# Reading a minibinder's interface, edit by edit

The target is bis(5'-nucleosyl)-tetraphosphatase (symmetrical) from Eubacteriales, possibly just one domain of it.

Target sequence: MDIQQANELAQRSMSTKRFSHTLRVVQWAQELAEKHHVDEVKAQIAAYLHDIKKEISLQEQIKLAKEWQLSQYAAAEDHPHVLHGPLAAYWLEHEGGYKDAEVLAAIANHTLGAPGMGKLEMLIYSADLTEPHRTFPNVDKLRQSLYDNLENGTLLCVEHTLNYLRKSKRVIHPQTRLTYEDLKRRQKFADR

Starting 64-residue minibinder: MTFFVFVPKNFMEILGEYLAVHGMNFEDLFRKYPKSKLSPEGILIAFDEEDDADHVEDNVFPDR

The binder's helix 1 rests against target P137, Y164, K167 and S168. Its helix 3 forms salt bridges with target K17 and touches the loop holding R134 and T135, while its tail reaches target R18, K54 and D128.

Every structure and effect on binding here is computed, not measured. Each candidate is compared with the template, the best design so far.

## 1. R64M

Q: Is R64M a predicted gain, loss or neutral change for binding?

A: A gain, and it becomes the template. At the binder's tip, arginine makes hydrogen bonds and a salt bridge to target D128. Methionine trades these for packing against target L129, T161 and Y164, a largely nonpolar patch that may suit an uncharged chain.

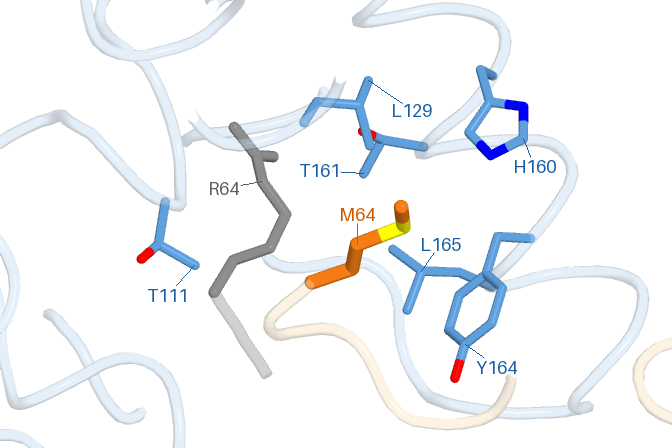
R64M near target L129, T161 and Y164, with the old binder laid onto the new pose (old side chain gray, new orange, target blue). Each close-up shows one of several predicted models, with close polar atoms joined by dashes; the text counts only contacts that most of the models share.

## 2. E57D

Q: How does E57D fare against the target in the prediction?

A: Far worse, so the template stays. In helix 3, E57 only grazes target K17, yet shortening it leaves no reliable pose. Aspartate's weaker preference for helices may matter; that faint contact cannot explain it.

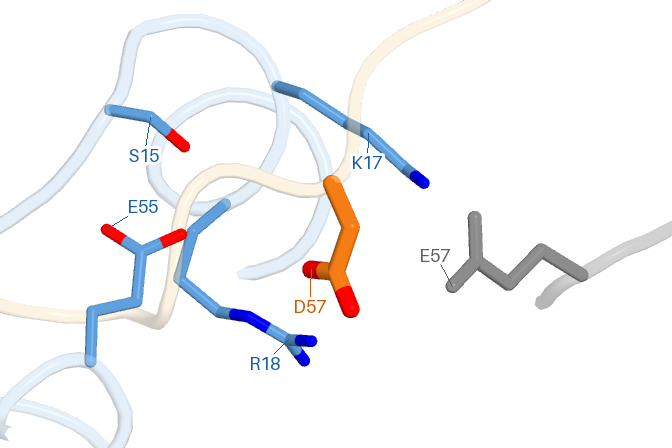
E57D laid onto the template's pose, near target K17 and R18.

## 3. D63E

Q: Does D63E push predicted affinity up or down?

A: Down, and it is dropped. The tail's D63 pairs with target K54 and touches H84. Glutamate pairs with target R18 instead, while binder E17 loses target P137. The extra reach may shift the binder unfavorably.

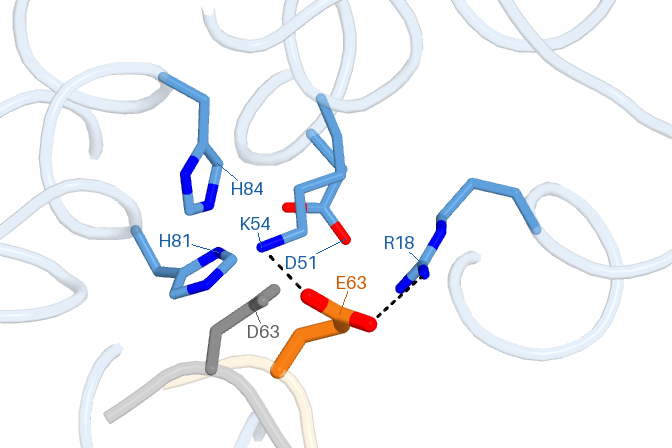
D63E among target R18, D51, K54 and H84.

## 4. F11Q

Q: How would you label F11Q for predicted binding: gain, loss or neutral?

A: A large loss, so F11 stays. This loop phenylalanine packs against target S168 and R170. Glutamine hydrogen-bonds to target Y164 and S168, but apparently cannot replace the ring's broad surface.

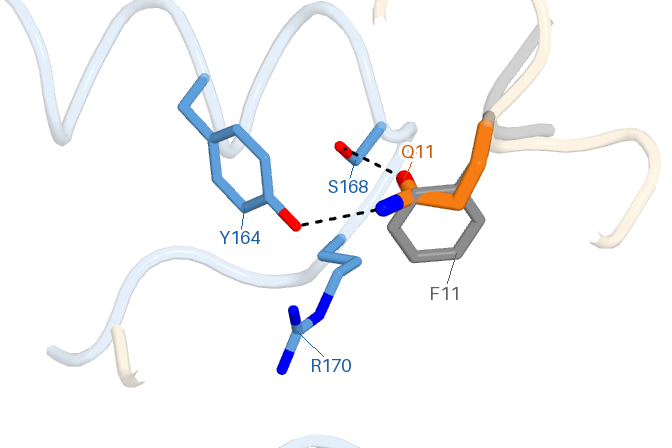
F11Q beside target Y164, S168 and R170.

## 5. V21P

Q: How does V21P compare with the template?

A: It is predicted to fare worse and is set aside. Valine in helix 1 rests on target T135 and P137, whereas proline just brushes T135. Lacking a backbone NH, proline may also distort the helix.

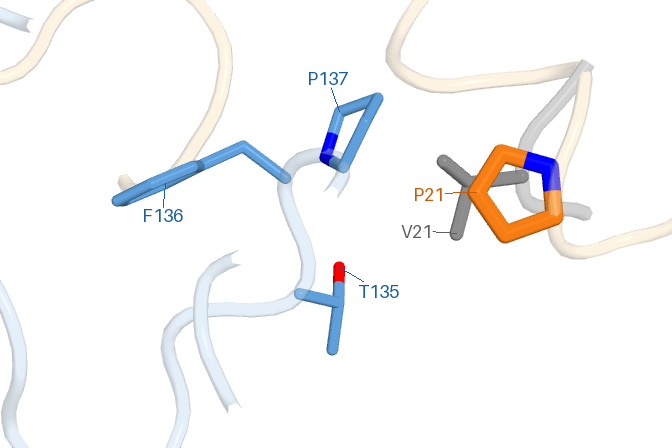
V21P facing target T135, F136 and P137.

## 6. D58F

Q: Which way would you expect D58F to move affinity?

A: Up, by the prediction, making it the new template. Aspartate in helix 3 pairs with target K17 and bonds to R134 through the backbone. Phenylalanine packs against target H21, E131, H133 and R134. Though polar, these residues offer rings and carbon chains to lie against, which seems to outweigh the salt bridge.

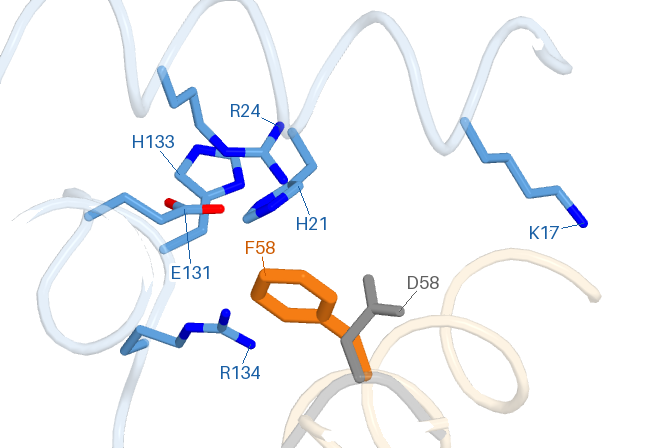
D58F among target K17, H21, E131, H133 and R134.

## 7. H22Y

Q: Does H22Y count as a computed gain, a loss or neither?

A: A loss, and H22 remains. Histidine in helix 1 hardly reaches target T135; tyrosine packs against it and adds a hydrogen bond. However, binder N59 loses a hydrogen bond to that same threonine, so the two may compete.

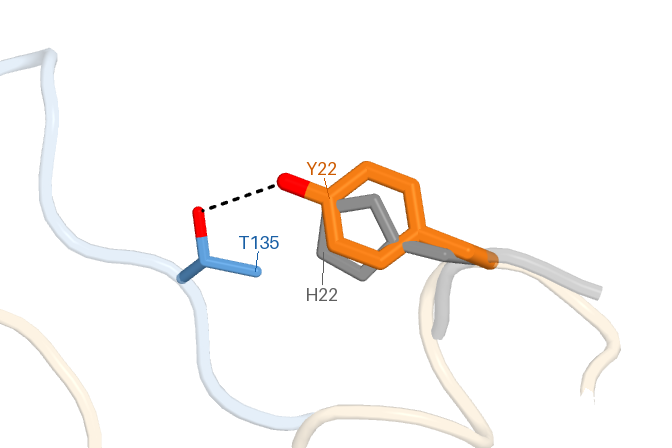
H22Y next to target T135.

## 8. V56F

Q: Could you describe how V56F fares in the model?

A: Worse, so it is not kept. Neither side chain at this helix 3 position touches the target steadily. Contacts shift elsewhere, with binder E17 leaving target P137, which suggests the ring disturbs the binder's own packing.

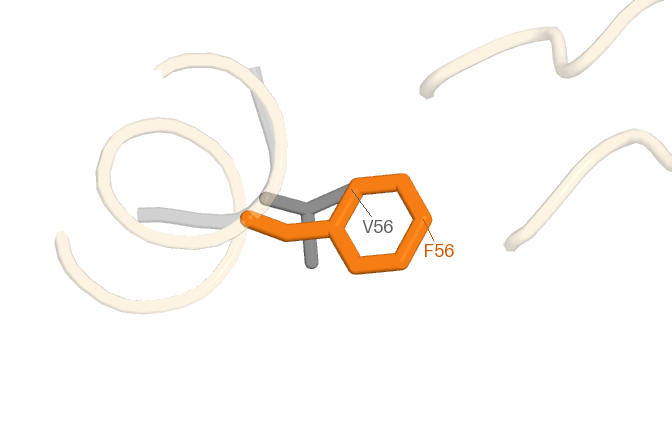
V56F, with no target residue close enough to draw.

## 9. E13W

Q: In your opinion, does E13W raise or lower predicted affinity?

A: It lowers it sharply, and the template holds. Glutamate in helix 1 rests on target K167. Tryptophan adds packing with target Y164 and hydrogen bonds to K167 and S168, but binder I14 loses its hold on both K167 and S168. The bulky ring probably displaces its neighbor.

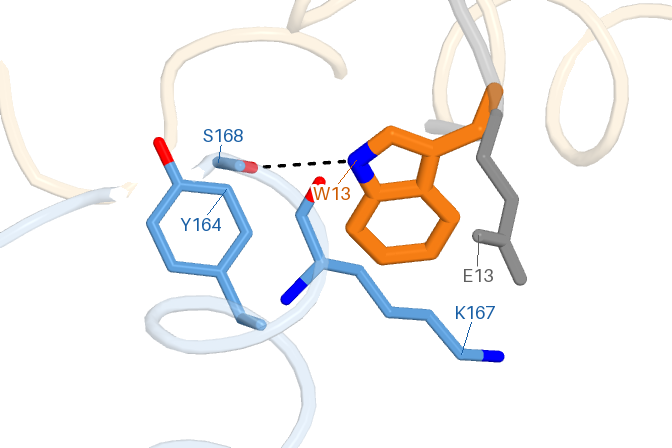
E13W against target Y164, K167 and S168.

## 10. D63T

Q: Gain, loss or neutral: what is predicted for D63T?

A: A large loss, so D63 stays. In this template, aspartate pairs with target R170 and hydrogen-bonds to Y164 and K54. Threonine merely skims target K54 and H81. Taken with D63E, this suggests that both charge and length matter.

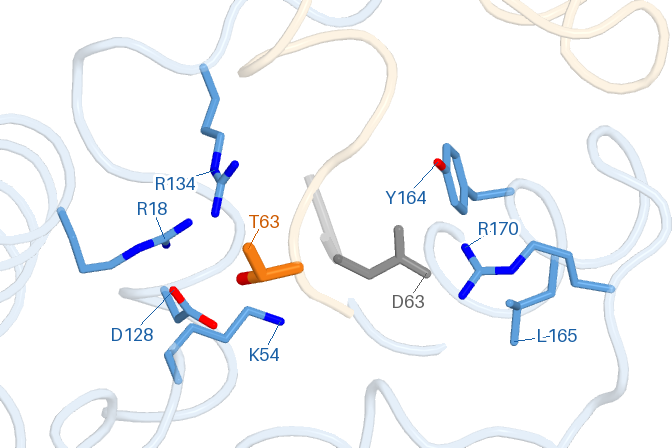
D63T with target K54, Y164 and R170.

## 11. F58H+N59E+V60I

Q: How does F58H+N59E+V60I fare beside the template?

A: Far worse in the prediction, and none is kept. In helix 3, H58 hydrogen-bonds to target E131 and R134 but lacks phenylalanine's packing on E131 and H133. E59 keeps asparagine's bonds to target T135 and adds one to F136, while I60 retains the backbone bond to target Y164. Lost packing may contribute, but no edit is isolated.

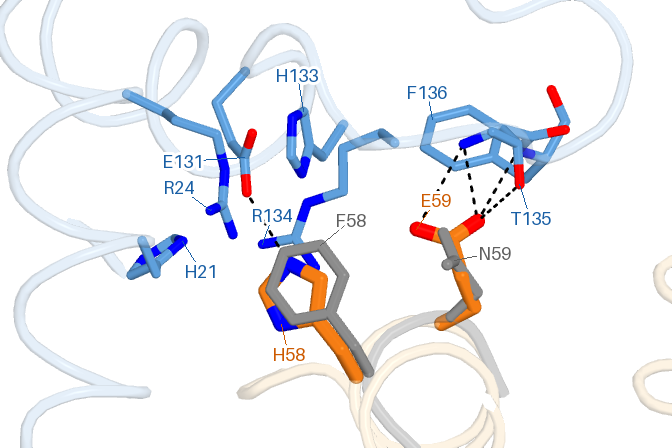
F58H and N59E near target H21, E131, R134 and T135.

## 12. N10Y

Q: Does modelled affinity go up or down with N10Y?

A: Far down, so N10 remains. This loop asparagine hydrogen-bonds to the backbone of target S168 and touches K169. Tyrosine yields no dependable pose, perhaps because the spot needs a small amide.

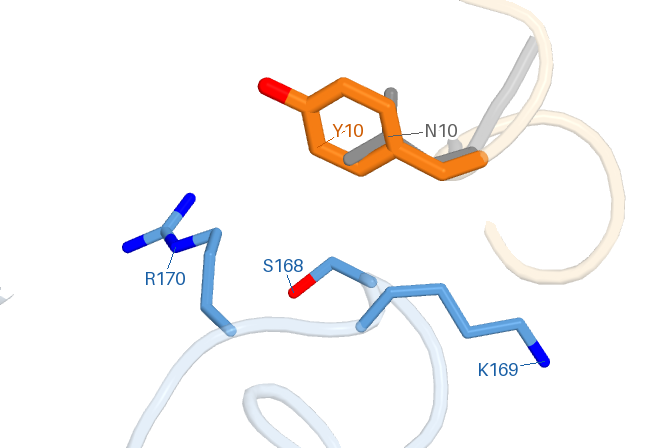
N10Y laid onto the template's pose, by target S168, K169 and R170.

## 13. H55Y

Q: Which label fits the predicted binding of H55Y: gain, loss or neutral?

A: Loss, and a large one; it is discarded. Both rings pack on target T135 from helix 3, so the local contact explains little. Farther off, binder D63 loses target Y164, hinting that the tail shifts.

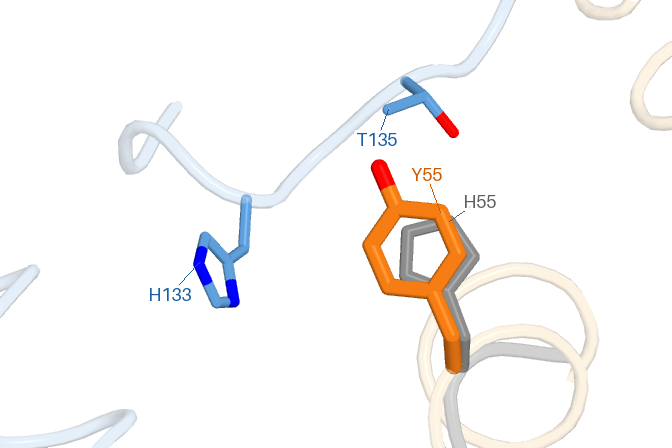
H55Y beside target H133 and T135.

## 14. D28E+H55Q+P62Q

Q: Briefly, how does D28E+H55Q+P62Q fare against the target?

A: Better, by the prediction, and all three edits enter the template. Position 28 in helix 2 has no steady target contact either way, and Q55 loosens histidine's contact with target T135. In the tail, P62 only packs on target Y164, whereas Q62 also packs on F136 and hydrogen-bonds to H160 and Y164. That makes P62Q a plausible contributor, though the credit cannot be separated.

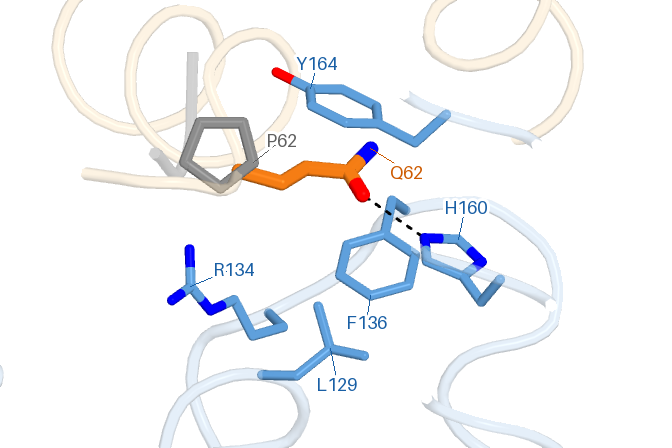
P62Q among target F136, H160 and Y164.

## 15. Y18F

Q: Would you say Y18F moves predicted affinity up or down?

A: Down, so Y18 stays. Both rings pack on target T135 from helix 1. The contacts do not reveal why removing the hydroxyl matters.

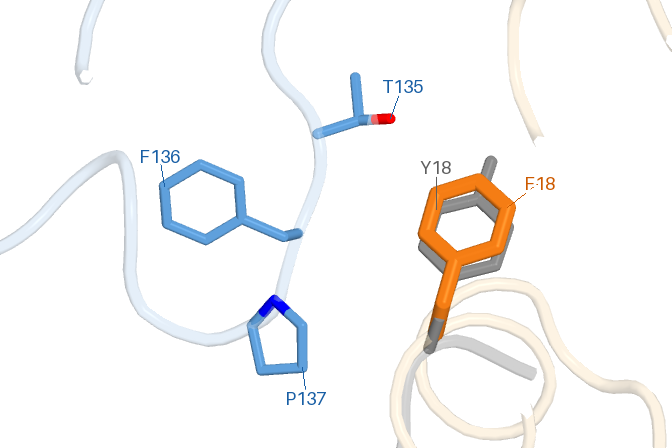
Y18F near target T135, F136 and P137.

## 16. N10D+D54W+F58L

Q: Is N10D+D54W+F58L a gain, a loss or neutral in the model?

A: A large loss, with no trustworthy pose, so the template stands. The edits alter the loop amide bonded to target S168 and two helix 3 residues: the acid paired with target K17 and the ring against target H21 and R134. Any of them could be responsible.

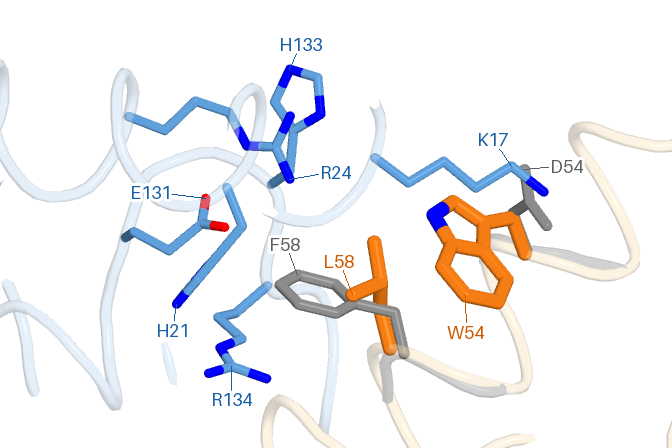
F58L and D54W laid onto the template's pose, near target K17, H21 and R134.

## What this target wants

The best design is candidate 14, carrying D28E+H55Q+D58F+P62Q+R64M. It has a confidently modelled interface and is predicted to bind far better than the start.

Final sequence: MTFFVFVPKNFMEILGEYLAVHGMNFEELFRKYPKSKLSPEGILIAFDEEDDADQVEFNVFQDM

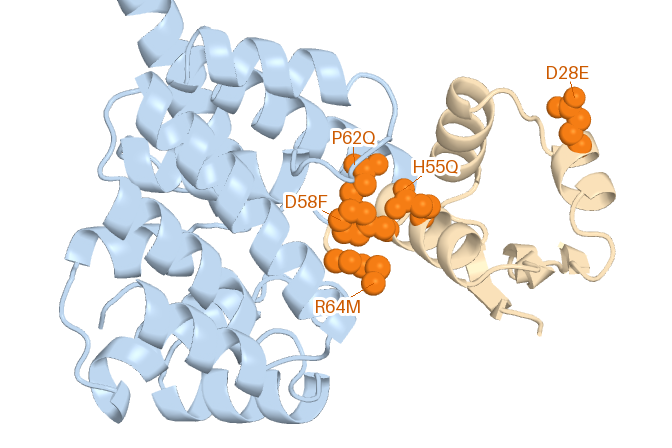
The final complex, with the target pale blue, the binder pale orange and the changed side chains as orange spheres.

Around target Y164 to R170, the predictions favor a small amide at binder position 10, an aromatic ring at 11, and room for I14 to pack, with E17 pairing with target K167. Along target H21 and E131 to P137, they favor phenylalanine at binder position 58, supported by Y18, V21, H22 and the hydrogen bonds of N59. Binder E50 and D54 supply acids for target K17.

In the tail, the favored design has glutamine at 62 reaching target H160 and Y164, and a short acid at 63 pairing with target R170. Methionine is preferred to arginine at 64, although its final contact is a backbone hydrogen bond to target R18 rather than its earlier packing.

The predictions discourage larger aromatic rings at binder positions 10, 13, 22, 55 and 56, proline at 21, removing Y18's hydroxyl, and shortening E57. Extra hydrogen bonds alone are a poor guide, since several candidates add them while giving up existing contacts and are predicted to bind less well.